The starting design is a nanobody modelled against a DUF4440 domain-containing protein from Paraburkholderia.

Target sequence: MANANTDFQQFFKDREAAGQSFVNGNAGPVTRLIATRVPVTFFGPTGTVEQQAGAIAEVFRKQAAPFRRGDSELETLQVHVDSTSAYWVGIQKARVTIGNLATPMDMNLRVTELFRLEDGAWKLVHRHADPLGPRT

Starting nanobody: DVQLVESGGGLVQPGGSLRLSCAASGDIFKINVRGWYRQAPGKQRELVATIFYNGQLKYADSVKGRFTISRDNAKNTVYLQMNSLRPEDTAVYYCNAEDLWSKDGLKDYWGQGTLVTVSS

Predicted structure:
Amino acid sequence: MANANTDFQQFFKDREAAGQSFVNGNAGPVTRLIATRVPVTFFGPTGTVEQQAGAIAEVFRKQAAPFRRGDSELETLQVHVDSTSAYWVGIQKARVTIGNLATPMDMNLRVTELFRLEDGAWKLVHRHADPLGPRT
Amino acid sequence: DVQLVESGGGLVQPGGSLRLSCAASGDIFKINVRGWYRQAPGKQRELVATIFYNGQLKYADSVKGRFTISRDNAKNTVYLQMNSLRPEDTAVYYCNAEDLWSKDGLKDYWGQGTLVTVSS
Repeated sequence: MANANTDFQQFFKDREAAGQSFVNGNAGPVTRLIATRVPVTFFGPTGTVEQQAGAIAEVFRKQAAPFRRGDSELETLQVHVDSTSAYWVGIQKARVTIGNLATPMDMNLRVTELFRLEDGAWKLVHRHADPLGPRT
Repeated sequence: DVQLVESGGGLVQPGGSLRLSCAASGDIFKINVRGWYRQAPGKQRELVATIFYNGQLKYADSVKGRFTISRDNAKNTVYLQMNSLRPEDTAVYYCNAEDLWSKDGLKDYWGQGTLVTVSS
């Protein structure tokens, strides 16, 4: 029987890799992590709400498309794993080239993500992101 | 929707200075990149300067040390201070705004442009 914490640690490496693919224009890996059998919610960085797995996947695809090159990593501030649910709170750090911009920019987000175990696989059920502001 | 209005263009002698303004109105809370581009006759539009939501600045090599981008968030206005102007700076200057996190992907907004002529 798989250890839920160990399985989550591998899943979270895959989640981080999906973020790397995303900032290089490929939303496929992250969209495959979205839960399909439970309610899902996505709070976007500009204050939007999406509640349908298909709609969230389409938003990810459209948001990823303008990225031409990027490096992404996750800085964990909190993580907690139960047998069937988990949450992660942290900073999604990225240095990206997007759209017609010739030079890279830092694009850092404050992120909360909730996960559930669905048929033996960890899935993303909630994401809340907003821009990391300047330090005072 | 977002509207951008440039002002401050005109005729100036070489070595002179000019300050462009770009006022933003409408659904401005979604805007996280502001910039200036320019287009000389027969040339493609090129980046001049960019200011990002987190304060990062970028400049074209040809304007570094001479041009400064800044913003006044209370007025929703971005400025381009242009010093030590040269004839090759002659162009229509466009302000730009971008919504990086639009549900429909990256969206650009453009002003109508303001002409800067640097001539003896």

Residues are numbered sequentially along each chain, without an antibody numbering scheme, and belong to the nanobody unless assigned to the target. All structures and changes in binding are computed, and none has been checked by experiment.

CDR2 lies along a target strand. Phe52 rests against target Met105, Tyr53 hydrogen-bonds to the backbone of target Asn108, and Asn54 and Gln56 do the same at target Asp106. In CDR3, Trp101 sits among target Pro45, Thr46, Met107, Leu109 and Pro131, while Leu100 and Leu106 share target Ile98. Lys103 and Asp104 form salt bridges with target Glu50 and Lys62, respectively.

Each mutant is built from and compared with the reference, the best design up to that point, which is initially the starting nanobody.

## Mutant 1

In K30R + Q56R + E98L + K103S, Lys30 and Glu98 only graze the target, Gln56 bonds to the target Asp106 backbone, and Lys103 pairs with target Glu50. The combination is expected to hurt binding severely. No reliable complex emerges. Losing the salt bridge and disturbing a backbone bond are plausible causes, but their effects cannot be separated.

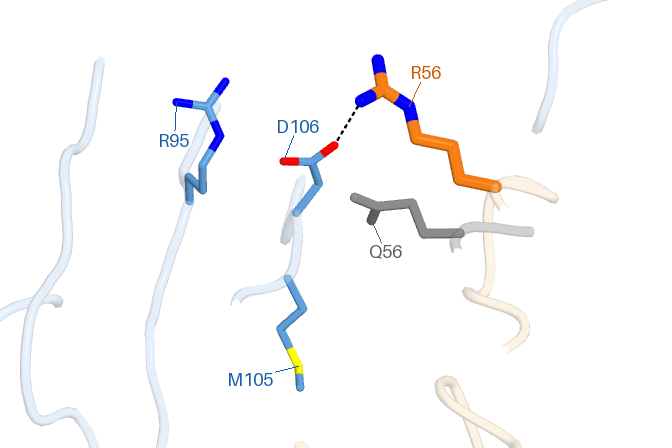
Q56R near target Arg95, Met105 and Asp106, with the old side chain gray, the new one orange and target residues blue. Dashes in these pictures mark polar contacts in a single prediction; the description keeps to bonds found in a majority of the models.

## Mutant 2

F29D + F52Y + E98K + K103R replaces Phe29, which has no steady contact; Phe52, against target Met105; Glu98, at the edge of target Leu101; and Lys103, which meets target Thr48, Glu50 and Val59. This set is expected to help, and it becomes the reference.

Tyr52 now touches target Leu101 as well as Met105. Lys98 lies against target Leu101 and hydrogen-bonds to target Asn100, Arg103 preserves the salt bridge, and Asp29 still makes no steady contact. Fuller coverage of the target's Leu101 loop may explain the gain, though no single mutation can be credited.

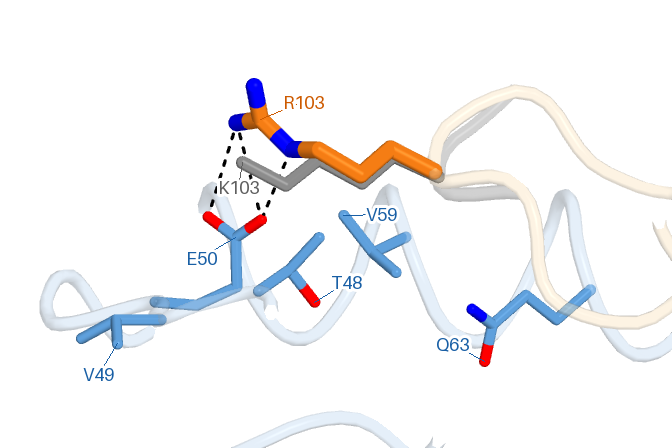
K103R beside target Thr48, Glu50 and Val59.

## Mutant 3

N54Y alters the CDR2 asparagine that hydrogen-bonds to the backbone of target Asp106. On its own, it is expected to hurt greatly. The nanobody no longer finds a dependable placement, probably because a bulky ring cannot reproduce the bond that a short amide makes so close to the strand.

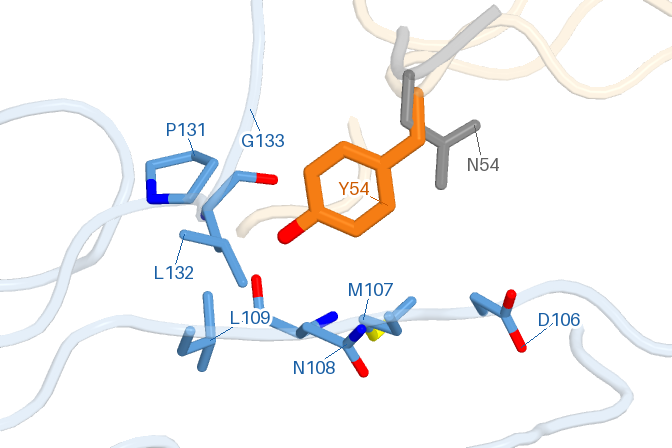
N54Y overlaid on the reference pose, near target Asp106, Asn108 and Pro131.

## Mutant 4

Y53P + Q56R + D99E + L100R changes Tyr53, which contacts target Met105 and Pro131; Gln56, bonded to target Asp106; Asp99, which skims target Thr46; and Leu100, against target Ile98, Met105 and Met107. A large loss of binding is predicted, and the docking is uncertain. Proline could distort CDR2, and arginine at 100 would bring charge into a hydrophobic patch.

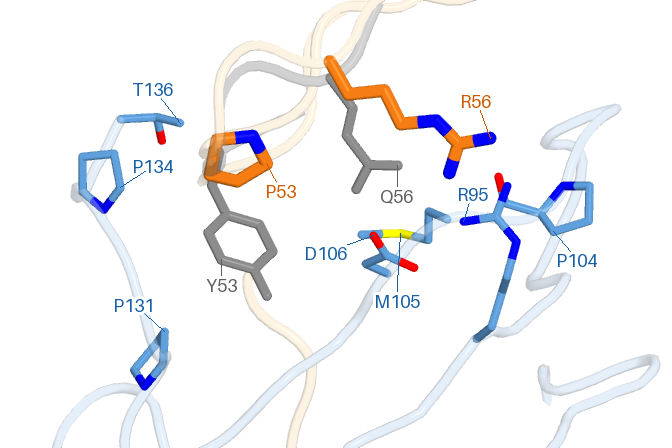
Y53P and Q56R overlaid on the reference pose, near target Met105, Asp106 and Pro131.

## Mutant 5

N54H + K58L + G105S + D108Q again involves Asn54 and its backbone bond. Lys58 touches target Thr103 near the like-charged target Arg95, while Gly105 and Asp108 are peripheral. Together the mutations are expected to hurt badly, and the model cannot settle the complex. Another ring at 54 is a likely contributor, which leaves the merit of the other changes unknown.

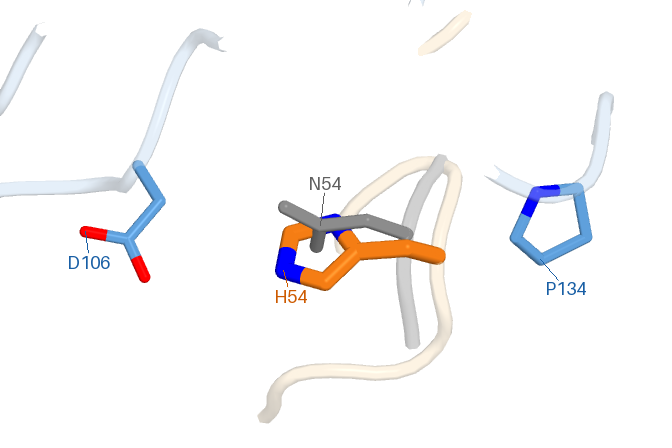
N54H overlaid on the reference pose, near target Asp106 and Pro134.

## Mutant 6

Y53M + N54L + Q56N + L106S replaces three CDR2 residues facing the target strand, along with Leu106, which lies against target Pro66 and Ile98. Predicted binding falls sharply, with no trustworthy arrangement of the chains. Leucine has no side-chain hydrogen-bonding group, asparagine has less reach than glutamine, and serine offers little hydrophobic surface, so several contacts may fail together.

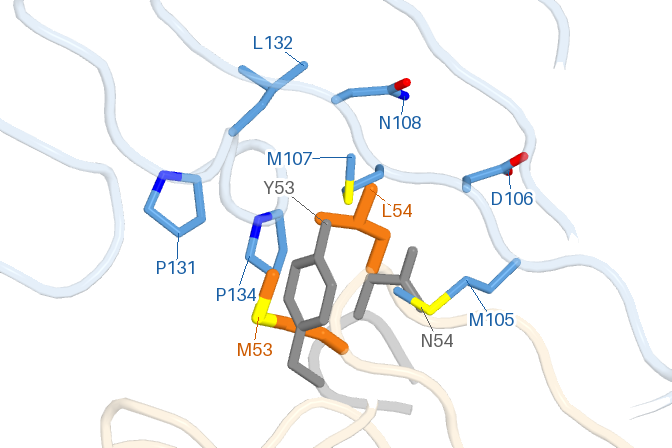
Y53M and N54L near target Met105, Asp106 and Pro131.

## Mutant 7

D104E lengthens the acid paired with target Lys62 by one methylene. It is expected to leave binding essentially unchanged, so the reference keeps Asp104. Glutamate forms the same salt bridge, suggesting that the flexible lysine accommodates either length.

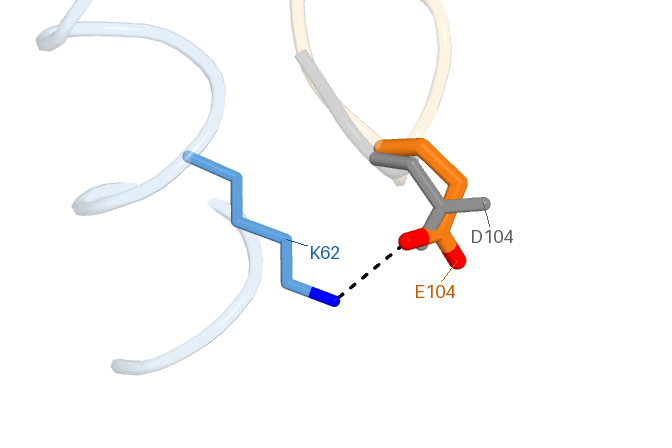
D104E beside target Lys62.

## Mutant 8

R103S replaces the arginine that lies against target Thr48 and pairs with target Glu50. The mutation is expected to hurt. Serine only brushes the nearby target surface, the salt bridge disappears, and Ser102 loses its backbone hydrogen bond to target Gln63. A long, positive side chain here thus appears both to supply a charge pair and to steady the adjoining loop.

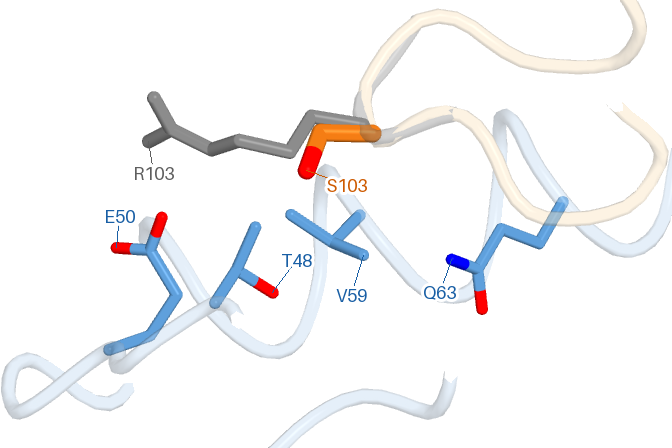
R103S near target Thr48, Glu50 and Gln63.

## Mutant 9

V33I + N54Y combines a change at CDR1 Val33, in marginal contact with target Leu101, with replacement of Asn54, bonded to target Asp106. The pair is expected to hurt markedly, and no credible complex forms in the model. N54Y alone has the same effect, so this result says little about isoleucine at 33.

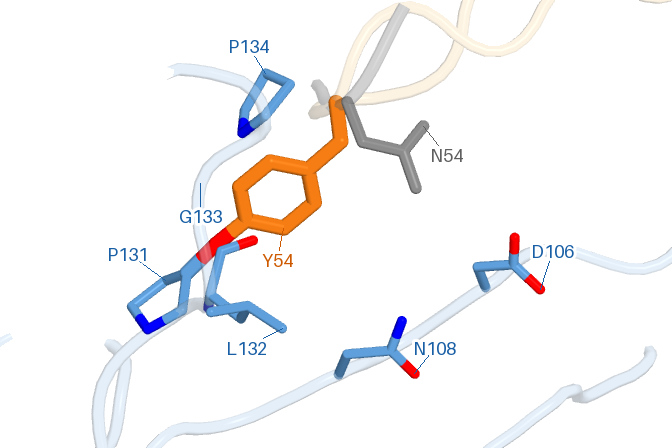
N54Y near target Asp106, Asn108 and Pro131.

## Mutant 10

Y53R exchanges the ring that contacts target Met105 and Pro131 for a flexible, charged side chain. The prediction is a steep drop in binding, with the nanobody's position unresolved. Those nonpolar neighbors probably need a broad aromatic face, consistent with the losses in the mutants carrying proline or methionine here.

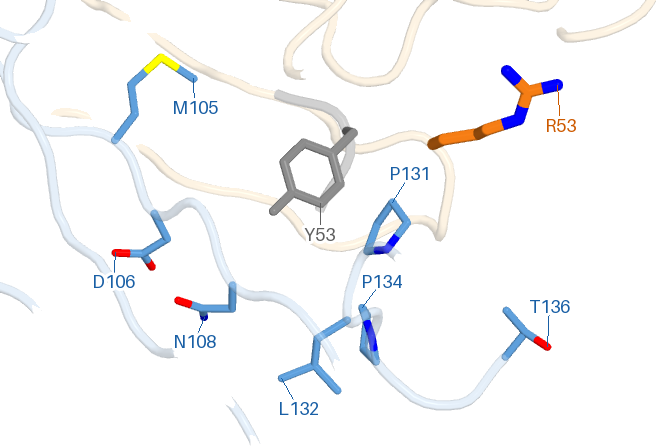
Y53R near target Met105, Asn108 and Pro131.

## Mutant 11

Y52F + Y53N + K98R + R103H affects Tyr52 and Lys98, both against target Leu101, as well as Tyr53 at target Pro131 and Arg103 at target Glu50. These mutations are expected to hurt heavily, leaving no well-defined binding mode. Phenylalanine at 52 is tolerated in the starting design, so suspicion falls more on losing the Tyr53 ring and on the shorter, mostly neutral histidine at 103.

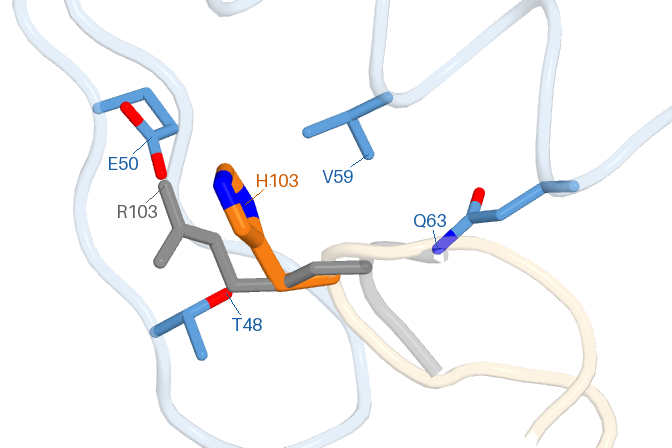
R103H near target Thr48, Glu50 and Val59.

## Mutant 12

In N32L + N54Y + W101I + D104W, Asn32 grazes target Thr46, Asn54 bonds to target Asp106, Trp101 fills the hydrophobic site around target Met107, and Asp104 pairs with target Lys62. Binding is expected to suffer greatly, and the modelled placement is unreliable. N54Y could account for this by itself, although shrinking Trp101 and removing the acid may add to the loss.

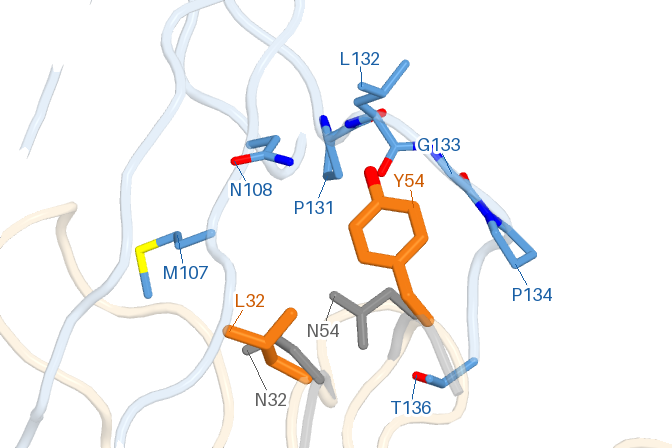
N54Y and N32L overlaid on the reference pose, near target Asn108, Pro131 and Pro134.

## Mutant 13

Y52W + D99L + W101F + L106Q changes the peripheral Asp99 and three hydrophobic contacts: Tyr52 at target Leu101 and Met105, Trp101 between target Pro45 and Met107, and Leu106 at target Pro66 and Ile98. The set is expected to hurt substantially and yields no convincing complex. Phenylalanine may underfill the tryptophan site, and glutamine may be too polar for its neighbors, but neither is tested alone.

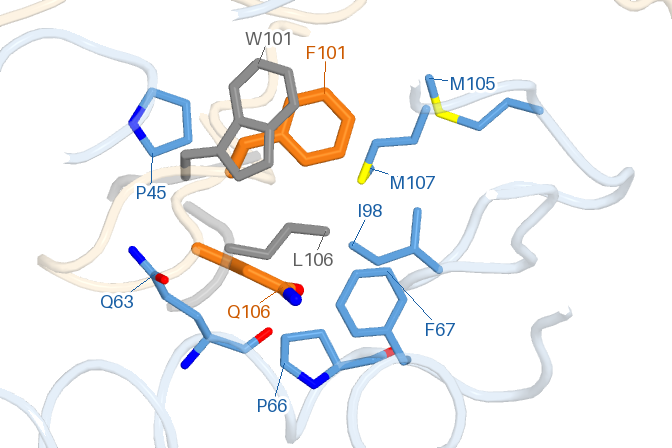
W101F and L106Q overlaid on the reference pose, near target Pro45, Pro66, Ile98 and Met107.

## Mutant 14

K58A + D104E alters Lys58, which touches target Thr103 close to target Arg95, and Asp104, the partner of target Lys62. The pair is expected to help and is carried forward as the new reference.

Ala58 retains the threonine contact without placing a positive charge near the arginine, and Glu104 keeps its salt bridge. Arg103 also gains contact with target Glu50 and a hydrogen bond to the target Val49 backbone, while Leu106 loses touch with target Ile98. Because D104E alone makes no appreciable difference, relief of repulsion at 58 is the likelier source of the gain.

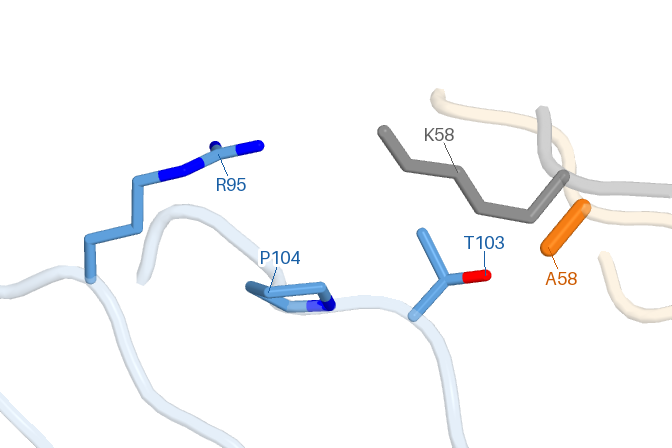
K58A near target Arg95, Thr103 and Pro104.

## Mutant 15

S102N + L106W enlarges Ser102, whose backbone bonds to target Gln63, and Leu106, now resting against target Pro66. The double mutation is expected to hurt severely.

Trp106 reaches target Pro66, Ile98, Gly99 and Leu101, but Asn102 loses the backbone bond. Hydrogen bonds from Tyr37 to target Asn100 and from Arg103 to target Val49 also disappear. The added bulk may shift CDR3, costing more than the wider contact returns.

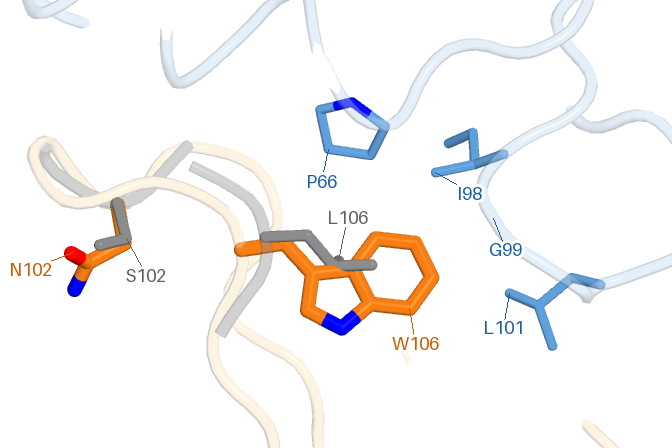
L106W and S102N, with target Pro66, Ile98, Gly99 and Leu101.

## Mutant 16

N54R + Q56G + K98W + G105N replaces Asn54 and Gln56, bonded to the target backbone at Asp106 and Pro104, respectively; Lys98, at target Asn100 and Leu101; and the lightly contacting Gly105. A major loss is predicted, and the chains have no dependable fit. Removing both CDR2 amides probably releases the loop from the target strand.

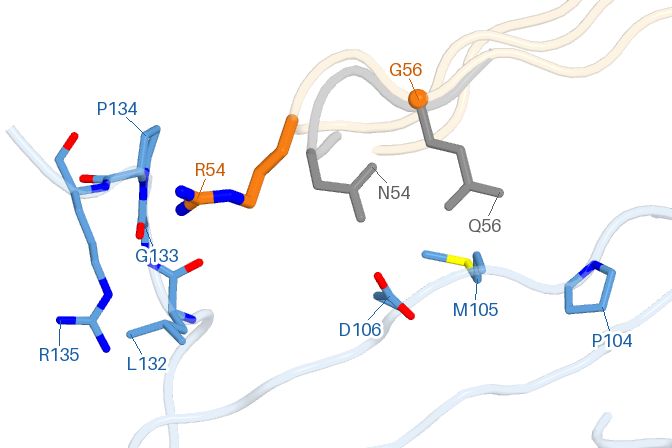
Q56G and N54R overlaid on the reference pose, near target Pro104, Met105 and Asp106.

## Mutant 17

V33I, now alone, adds one carbon to the valine that just reaches target Leu101. It is expected to help, and the mutant becomes the reference.

Ile33 fits against both target Leu101 and Met105, probably filling a small hydrophobic gap. Gln56, Leu100 and Leu106 gain contact with target Asp106, Phe67 and Ile98, respectively. This apparently outweighs losing the Tyr37 hydrogen bond and the Arg103 contacts with target Val49 and Val59. The loss in mutant 9 therefore points to N54Y.

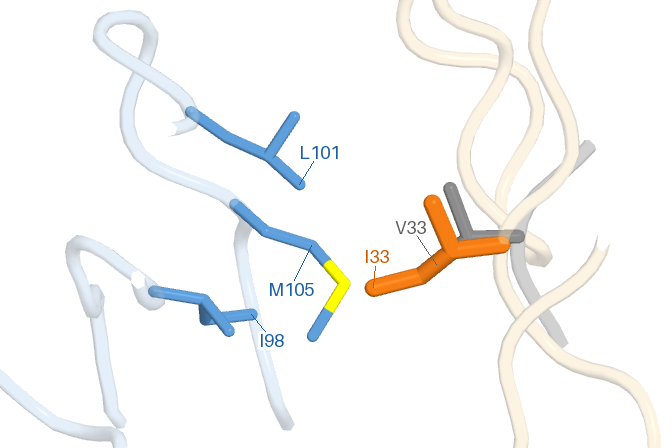
V33I beside target Ile98, Leu101 and Met105.

## Mutant 18

Q56N + K98W + L100K + G105E changes Gln56, bonded to the backbone of target Pro104 and Asp106; Lys98, against target Leu101; Leu100, against target Phe67 and Ile98; and Gly105, near target Lys62 and Gln63. The combination is expected to hurt greatly, and its binding geometry is undetermined. A shorter amide at 56 and a charge in the hydrophobic site at 100 are both plausible causes.

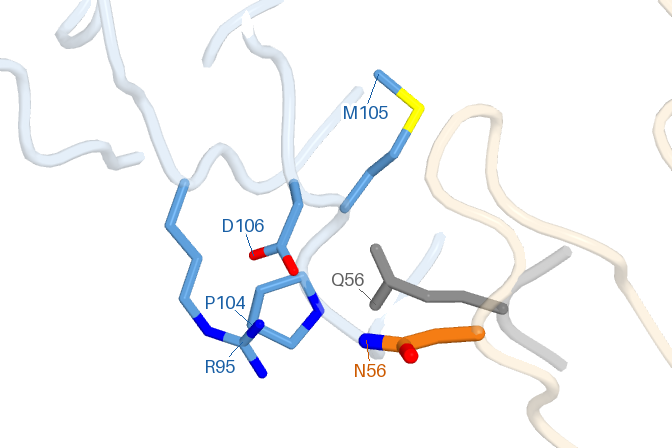
Q56N overlaid on the reference pose, near target Pro104, Met105 and Asp106.

## The best design and what the target favors

Mutant 17 is the best design, carrying F29D + V33I + F52Y + K58A + E98K + K103R + D104E. Its interface is modelled with confidence, and it is predicted to bind far better than the starting nanobody.

Final sequence: DVQLVESGGGLVQPGGSLRLSCAASGDIDKINIRGWYRQAPGKQRELVATIYYNGQLAYADSVKGRFTISRDNAKNTVYLQMNSLRPEDTAVYYCNAKDLWSREGLKDYWGQGTLVTVSS

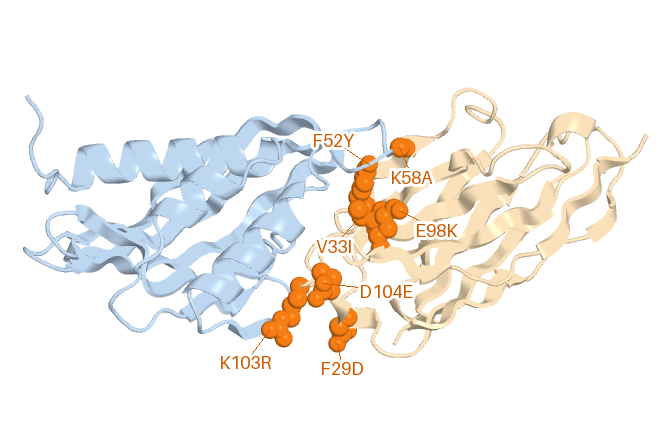
The whole final complex, with the target pale blue, the nanobody pale orange and side chains that differ from the start as orange spheres.

The predictions favor a nanobody that holds the target backbone at Pro104 and Asp106 with the amides of Asn54 and Gln56, and keeps an aromatic Tyr53 beside them. Ile33, Tyr52 and the aliphatic part of Lys98 cover the nonpolar surface around target Leu101 and Met105. In CDR3, Trp101 fills the broadest hydrophobic site, with Leu100 and Leu106 around target Ile98, although support for these three and for Gln56 comes only from contacts and combined mutations.

The favored charges complement the target: a long positive residue at 103 for target Glu50, either acid at 104 for target Lys62, and a small neutral residue at 58 near target Arg95. The predictions argue against bulk at 54, losing the ring at 53, shortening 103 to serine, and enlarging 102 and 106 together. Charges at 100 also look unfavorable, though the evidence is indirect.